# Side-chain changes in a minibinder against a SiaC family protein

The target is a SiaC family regulatory phosphoprotein domain-containing protein from Flavobacteriales, possibly a single domain of it.

Target sequence: MELNNLQIEEGKNTPKVDWNLANELLVVSGKSFPENTKKFYNPLTDWLEKNQIKGKKTFEFYFYYLSSSSIIAVYQILKRLELAEENGAEIVVIWKFDQGDDDIKRIGLDYEKITSLTINHLCVGNN

Starting binder, 89 residues: MSKKMKLFRRFGKAYYNADTDQEVDDFLDENEAEFAALYGPKAKEIVQFFVLHHKGAFQAKKESSGLEAVQDFFVDVFSQVFGVTDNDN

This is the structural model for those sequences.
Amino acid sequence: MELNNLQIEEGKNTPKVDWNLANELLVVSGKSFPENTKKFYNPLTDWLEKNQIKGKKTFEFYFYYLSSSSIIAVYQILKRLELAEENGAEIVVIWKFDQGDDDIKRIGLDYEKITSLTINHLCVGNN
Amino acid sequence: MSKKMKLFRRFGKAYYNADTDQEVDDFLDENEAEFAALYGPKAKEIVQFFVLHHKGAFQAKKESSGLEAVQDFFVDVFSQVFGVTDNDN
Repeated sequence: MELNNLQIEEGKNTPKVDWNLANELLVVSGKSFPENTKKFYNPLTDWLEKNQIKGKKTFEFYFYYLSSSSIIAVYQILKRLELAEENGAEIVVIWKFDQGDDDIKRIGLDYEKITSLTINHLCVGNN
Repeated sequence: MSKKMKLFRRFGKAYYNADTDQEVDDFLDENEAEFAALYGPKAKEIVQFFVLHHKGAFQAKKESSGLEAVQDFFVDVFSQVFGVTDNDN
């Protein structure tokens, strides 16, 4: 099986991406306030279109900031994951947020209401 | 302009003219069947999600621009959300 990965290092205002089909866990984490949201996120959407997701995969989203345009882009990623489920994949989403970050927590809860995905909400940290 | 885009122009106008969040919700409630017919049974919930979580951008546009610009912005945002383009005929 050929490995196809998408690795993006965390930038000042852009999250880290670590997507590899060989892994059980595929991660997006950090601050999402890109200067050009479409330019940053199109490679992620393209990766999902190019790489037919099969079997069980867990996608983890761990943001400490999301711009309003990033919220649209992440929604498009979730729609692609729904399509993968319709095509037979078993997708689990982890929506990870820091304790006390009510804004990020709410966004994850609201994504669950408007998608068919299984979203596990994971609070991290104490105090 | 398609029926789908015209609905979001009407919504942009309603948003531009609204003084309260309730007036925005009233538009969505009053037009729920049309949203569902054009965009599916969860359309109202999806729109409410983005009105909430994109609120800063919508409010800034309303405060800095006129009616047509707000309407264009609503079409732009919700065309991205639902995957509709201006070039579809």

The target's site is mostly helical. Ile71, Ile72, Tyr75, Ile107, Tyr111 and Ile114 offer hydrophobic surface, while Ser68, Gln76, Arg106, Asp110, Lys113 and the loop residue Thr115 add polar groups. The starting binder meets it with Ile46, Phe49, Phe50, His53 and His54 of helix 3, and Gln80 and Val81 of helix 4.

Nothing here is measured: every structure and outcome comes from a model that predicts structures. Each mutant changes the binder and is compared with the parent, the best design so far. Residues belong to the binder unless marked as the target's.

## p.Phe50Gln

The change p.Phe50Gln is strongly disfavored by the calculation. Phe50, in helix 3, rests against the target's Ile71, Ile72 and Tyr75, and with glutamine there the binder cannot be placed reliably. A polar amide is probably a poor partner for these hydrophobic side chains.

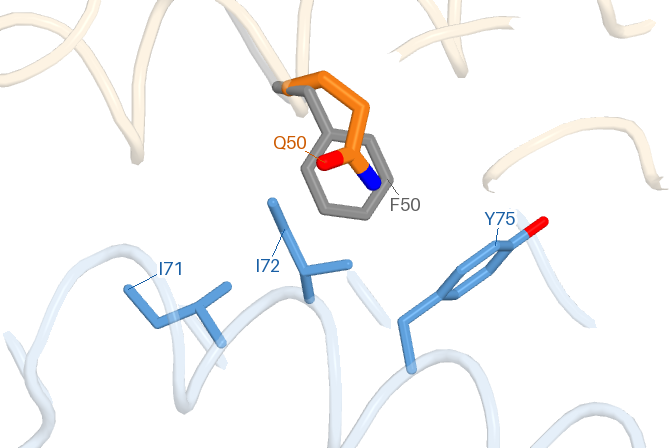
The p.Phe50Gln change, with the old side chain in gray, the new one in orange and target Ile71, Ile72 and Tyr75 in blue. The close-ups each come from a single predicted structure, whose polar contacts are dashed; some don't hold up in repeat predictions, and the text doesn't count them.

## p.Phe49Ser

The p.Phe49Ser mutant is expected to be a much weaker binder. Phe49, also in helix 3, spans the target's Ile71, Asp110, Tyr111 and Ile114. Serine gives no dependable complex, presumably because it is too small and polar to cover that surface.

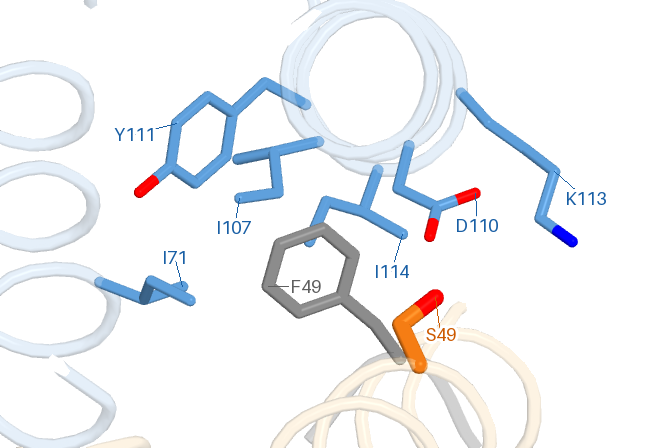
p.Phe49Ser beside target Ile71, Asp110, Tyr111 and Ile114.

## p.Val81Met

In helix 4, p.Val81Met is predicted to be harmful. Methionine keeps valine's backbone hydrogen bond to target Gln76 and also reaches target Tyr75, but Phe50 loses contact with target Ile71. The longer side chain may disturb how the phenylalanine sits.

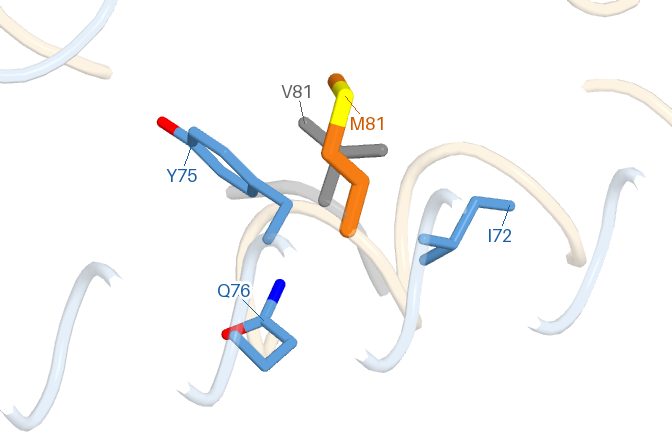
p.Val81Met beside target Ile72, Tyr75 and Gln76.

## p.Lys42Ala, p.Phe49Arg and p.Gln80Asn

Together, p.Lys42Ala, p.Phe49Arg and p.Gln80Asn are predicted to be very harmful, with no convincing complex. In the parent, the loop residue Lys42 only grazes the target's Lys113, Ile114 and Thr115, and the Gln80 backbone bonds to target Gln76. A charge in the largely hydrophobic setting of Phe49 is a plausible cause, though the changes are not separated.

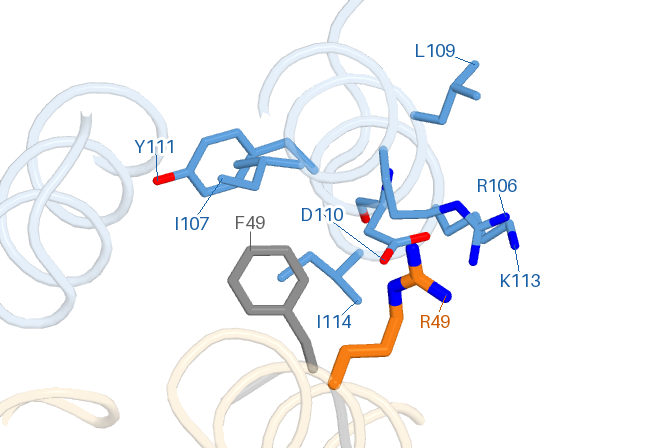
p.Phe49Arg laid onto the parent's pose, near target Asp110, Tyr111 and Ile114.

## p.Phe50Pro

The calculation heavily disfavors p.Phe50Pro and finds no reliable placement. Proline removes the aromatic ring that covers the target's Ile71, Ile72 and Tyr75. It also lacks the backbone amide hydrogen that a helix relies on, so it may distort helix 3.

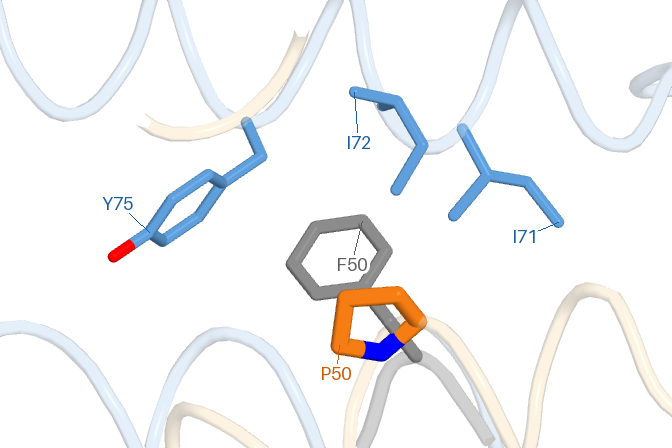
p.Phe50Pro beside target Ile71, Ile72 and Tyr75.

## p.Phe49Tyr

With p.Phe49Tyr, the design is expected to be a far weaker binder, and its position on the target becomes uncertain. Tyrosine only adds a hydroxyl to the ring. The space among the target's Ile71, Asp110, Tyr111 and Ile114 may lack room for that group, or fail to repay the cost of stripping its water.

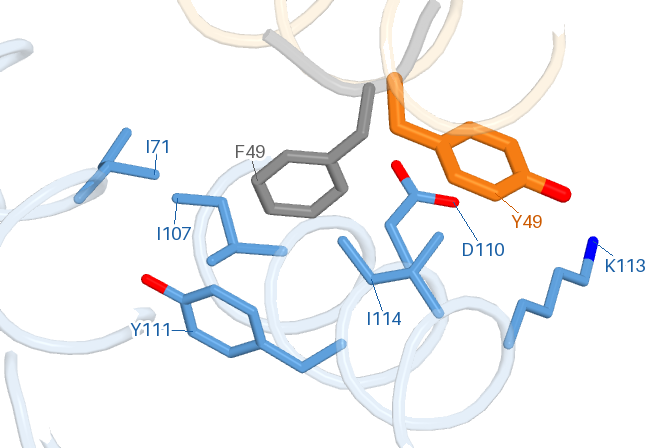
p.Phe49Tyr beside target Ile71, Asp110, Tyr111 and Ile114.

## p.Val47Ala, p.Ala69Glu and p.Phe73Tyr

The combination of p.Val47Ala, p.Ala69Glu and p.Phe73Tyr is favored by the calculation and replaces the starting design as parent. Position 47 lies in helix 3 and the others in helix 4, and none touches the target steadily before or after. Elsewhere, Lys42 gains a hydrogen bond to the backbone of target Lys113, and Val77 meets target Ile72. The helices may settle differently, but the contacts do not reveal which change matters.

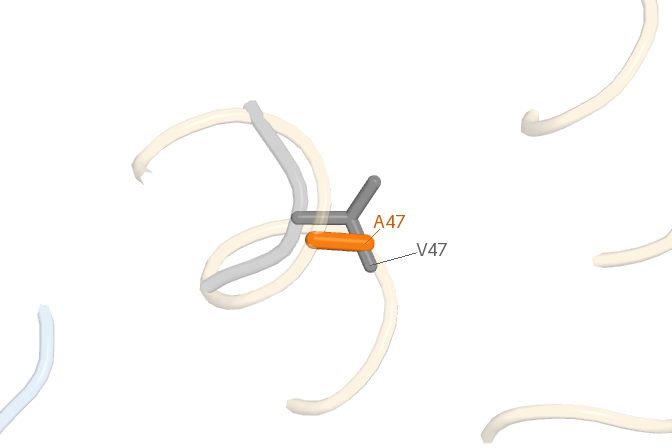
p.Val47Ala, with no target residue close enough to be drawn.

## p.Asp25Gln

The change p.Asp25Gln is predicted to be harmful. It removes a negative charge from helix 2, where neither side chain makes lasting contact with the target. Val81 gains contact with target Ile72, which does not explain the result.

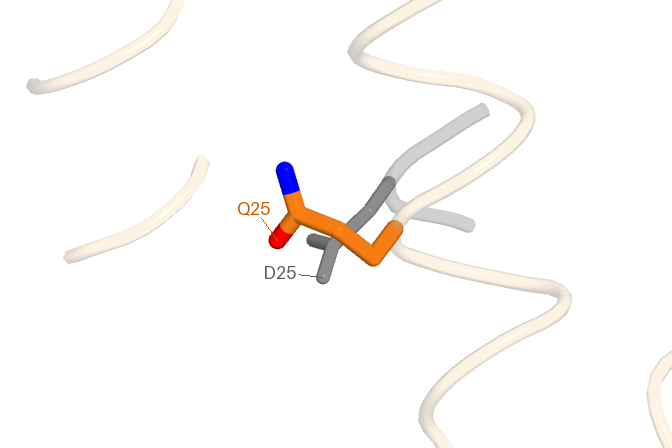
p.Asp25Gln, with no target residue near enough to appear.

## p.Phe50Leu

A weaker binder is expected from p.Phe50Leu. Leucine keeps contact with the target's Ile72 but gives up its Ile71 and Tyr75. His54 also loses its hydrogen bond to the backbone of target Ser68, and Val77 leaves target Ile72. Unlike glutamine or proline, leucine still yields a defined complex, suggesting that a helix-friendly hydrophobic residue does part of the job and the broad ring does the rest.

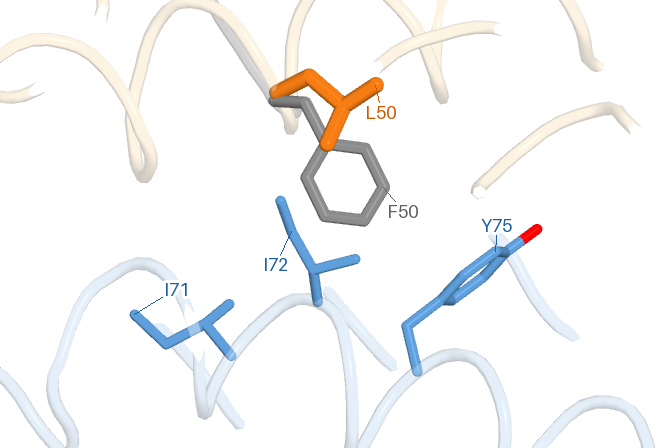
p.Phe50Leu beside target Ile71, Ile72 and Tyr75.

## p.Lys42Ile, p.Phe49His and p.His53Arg

The mutant carrying p.Lys42Ile, p.Phe49His and p.His53Arg is strongly disfavored by the calculation and has no trustworthy pose. In the parent, Lys42 bonds to the target backbone, while His53 lies against the target's Ile71, Ile107 and Asp110 and hydrogen bonds to that aspartate. Arginine could in principle pair with the acid, but its length, or the more polar ring at 49, may spoil the fit.

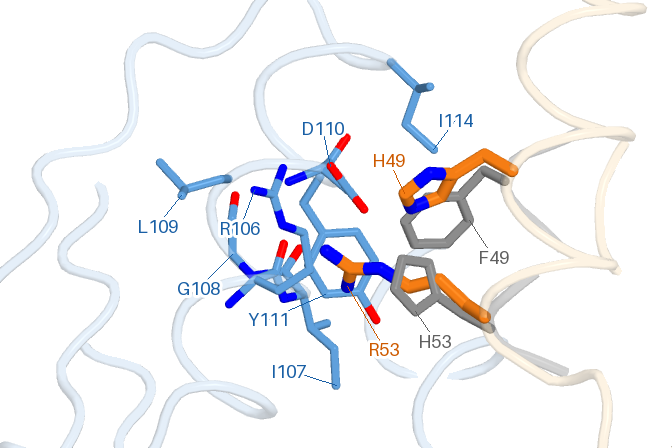
p.Phe49His and p.His53Arg laid onto the parent's pose, near target Ile107, Asp110, Tyr111 and Ile114.

## p.Phe49Arg, p.Leu52Tyr and p.Gln80Tyr

Combining p.Phe49Arg, p.Leu52Tyr and p.Gln80Tyr is predicted to be very harmful. In the parent, Leu52 of helix 3 just brushes target Asp110, and Gln80 touches the target's Lys38 and bonds to its Gln76. No reliable complex remains. Losing Phe49 could be enough, so the tyrosines cannot be judged.

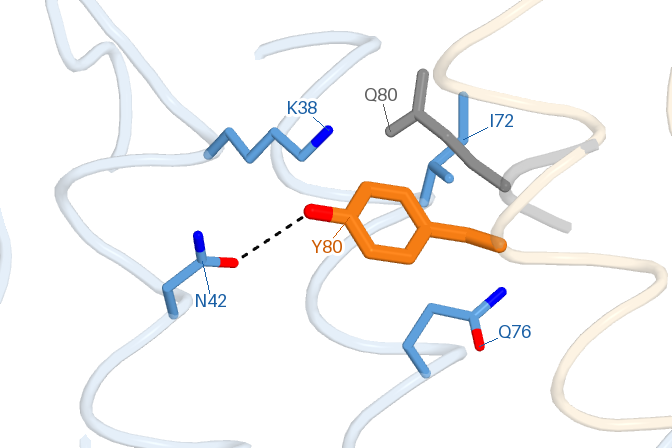
p.Gln80Tyr beside target Lys38, Asn42, Ile72 and Gln76.

## p.Ile46Leu, p.Phe50Arg and p.His54Phe

With p.Ile46Leu, p.Phe50Arg and p.His54Phe, a much weaker binder is expected, and its placement is unresolved. The parent's Ile46 touches target Ile114, and His54 sits against the target's Ser68 and Ile72. Arginine at 50 brings charge to a hydrophobic patch, which may mask whatever the other changes do.

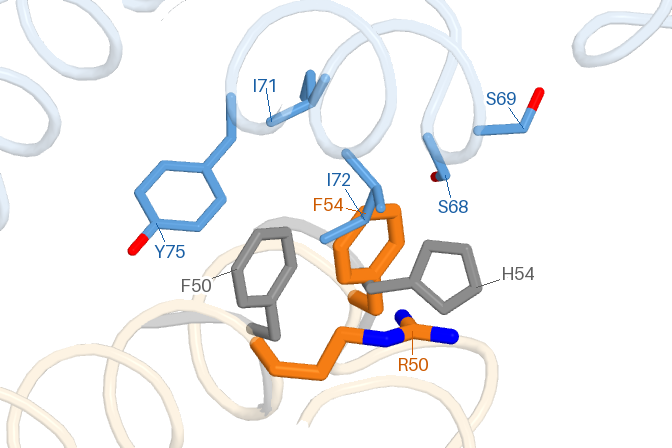
p.His54Phe and p.Phe50Arg beside target Ser68, Ile71, Ile72 and Tyr75.

## p.Phe49Tyr, p.Phe50Leu and p.Val81Asn

The set p.Phe49Tyr, p.Phe50Leu and p.Val81Asn is heavily disfavored by the calculation, which settles on no clear complex. Each phenylalanine change is already disfavored alone, and a smaller residue at 50 apparently does not make room for a larger one at 49. The contribution of asparagine, near target Gln76, is unknown.

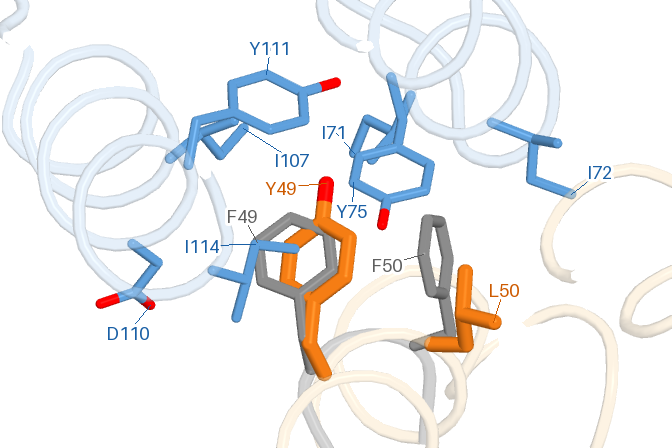
p.Phe49Tyr and p.Phe50Leu laid onto the parent's pose, near target Ile71, Ile72, Tyr75 and Tyr111.

## p.Phe50Asn, p.His53Arg and p.His54Gln

Along helix 3, p.Phe50Asn, p.His53Arg and p.His54Gln are together predicted to be severely harmful. They replace the ring facing target Tyr75 and the histidines that bond to the target's Asp110 and Ser68. The binder finds no dependable position, perhaps because these polar side chains cannot replace the packing against the target's isoleucines.

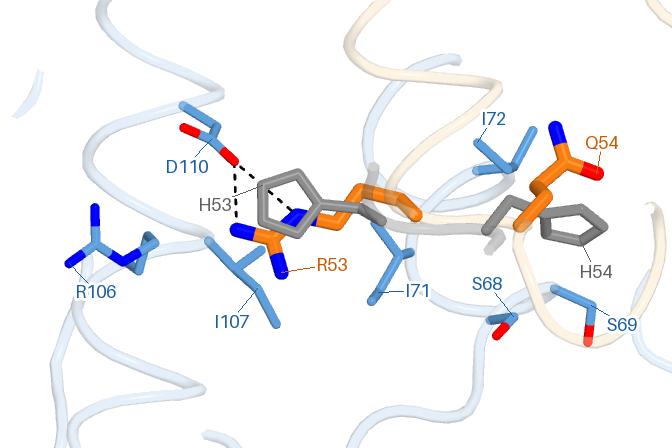
p.His53Arg and p.His54Gln beside target Ser68, Ile72, Ile107 and Asp110.

## p.Lys42Arg, p.Gln80Leu and p.Val81Ala

The mutant with p.Lys42Arg, p.Gln80Leu and p.Val81Ala is expected to be a weaker binder. Arg42 lies against the target's Ile114 and Thr115, bonding to the target backbone at Thr115 instead of Lys113. Leu80 trades target Lys38 for target Ile72, and both helix 4 positions keep their backbone bonds to target Gln76. These contacts offer no clear reason for the decline.

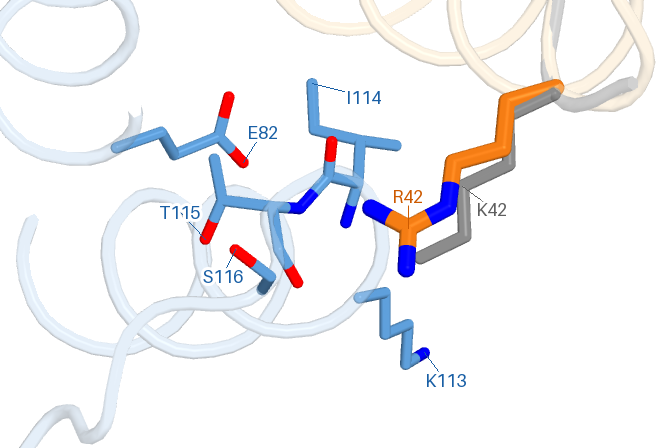
p.Lys42Arg beside target Lys113, Ile114 and Thr115.

## p.Val81Phe

The change p.Val81Phe is predicted to be very harmful. The ring contacts the target's Ile72 and Gln76, and the backbone bond survives. However, Phe50 loses target Ile71, and Lys42 and His54 lose their bonds to the target backbone. As with methionine, added bulk at 81 seems to gain local contact at the expense of helix 3.

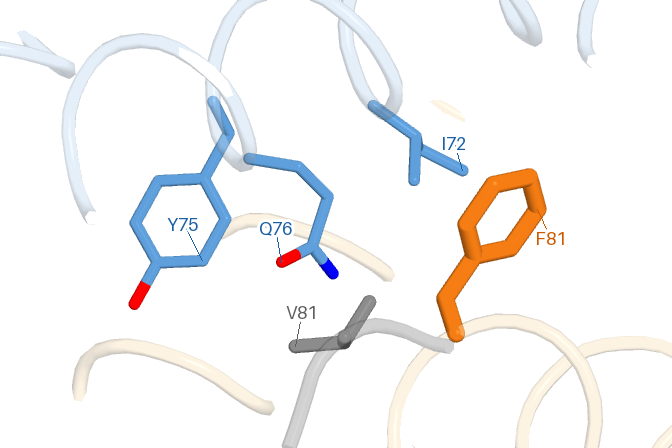
p.Val81Phe beside target Ile72, Tyr75 and Gln76.

## p.Ala57Phe, p.Val77Ile and p.Val81Asn

Taken together, p.Ala57Phe, p.Val77Ile and p.Val81Asn are disfavored by the calculation. Ala57 in helix 3 skims target Ser68 and Val77 in helix 4 touches target Ile72, but neither larger replacement holds a contact. Asn81 hydrogen bonds to target Gln76, while the backbone bonds from 80 and 81 disappear.

Lys42 gains contact with target Ile114, and the His53 backbone bonds to target Ser68 as His54 loses its bond there. Phe50 again leaves target Ile71. The interface appears to shift, with no single change clearly responsible.

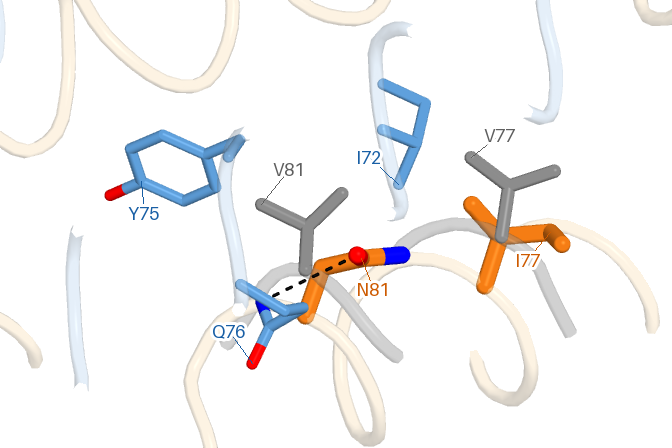
p.Val81Asn and p.Val77Ile beside target Ile72, Tyr75 and Gln76.

## p.His54Met

The p.His54Met mutant is expected to be a much stronger binder and becomes the parent. Methionine keeps histidine's contacts with the target's Ser68 and Ile72 but gives up the hydrogen bond to that serine's backbone. His53 gains target Arg106 and loses target Ile71, Val77 leaves target Ile72, and Lys42 drops its bond to target Lys113.

A flexible, nonpolar side chain probably fits against the isoleucine better and costs less to remove from water. A hydrogen bond at an interface often just replaces one to solvent, so it can be worth trading away.

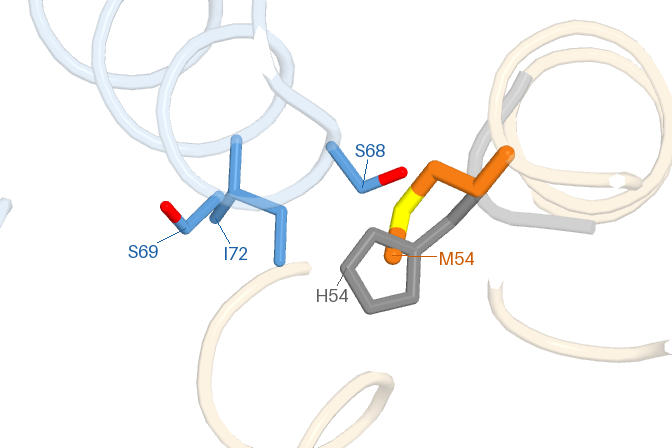
p.His54Met beside target Ser68, Ser69 and Ile72.

## p.Lys42Tyr, p.Ile46Tyr and p.Phe49Trp

Introducing p.Lys42Tyr, p.Ile46Tyr and p.Phe49Trp is predicted to be highly harmful, leaving no credible pose. In the parent these positions converge on target Ile114, with Ile46 also touching target Tyr75 and Lys42 bonding to the backbone of target Thr115. Larger aromatic side chains may overcrowd this region.

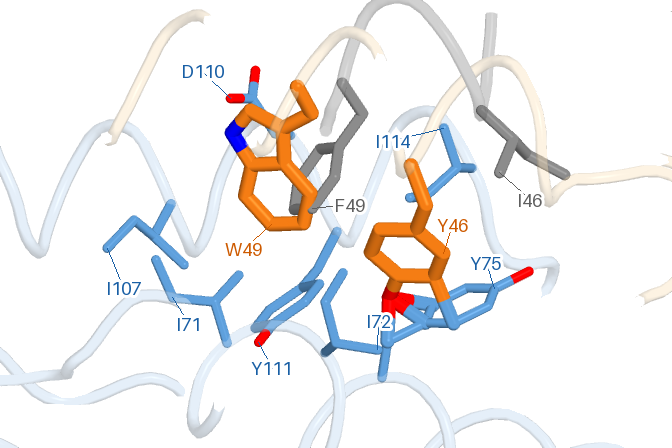
p.Phe49Trp and p.Ile46Tyr beside target Ile71, Tyr75, Tyr111 and Ile114.

## The final design and what the target wants

The best design carries p.Val47Ala, p.His54Met, p.Ala69Glu and p.Phe73Tyr. The calculation favors it far above the starting design and models its interface confidently.

Final sequence: MSKKMKLFRRFGKAYYNADTDQEVDDFLDENEAEFAALYGPKAKEIAQFFVLHMKGAFQAKKESSGLEEVQDYFVDVFSQVFGVTDNDN

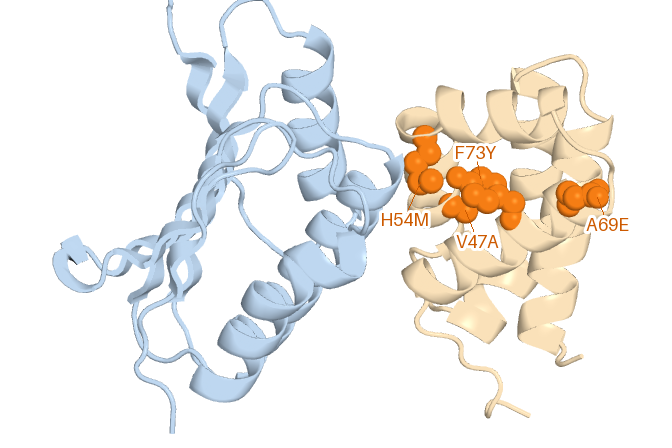
The final complex, with the target in pale blue, the binder in pale orange and side chains that differ from the start as orange spheres.

The predictions favor a mostly hydrophobic face on helix 3, built around phenylalanines at 49 and 50. Phe49 covers the target's Ile71, Asp110, Tyr111 and Ile114, and Phe50 its Ile71, Ile72 and Tyr75. Every mutant that replaces either is disfavored, even with tyrosine at 49 or leucine at 50. At 54, against the target's Ser68 and Ile72, nonpolar methionine is strongly preferred to histidine.

Around this core, the favored design keeps hydrophobic Ile46, a hydrogen bond from His53 to target Asp110, and Lys42 reaching the target backbone, although none of these positions is changed alone. In helix 4, Gln80 and Val81 bond to target Gln76 through their backbones, and compact valine is preferred at 81 to methionine or phenylalanine. Changes outside the interface can also help or harm. Above all, the predictions argue against polar or charged groups at 49 and 50, proline at 50, and extra bulk at 81.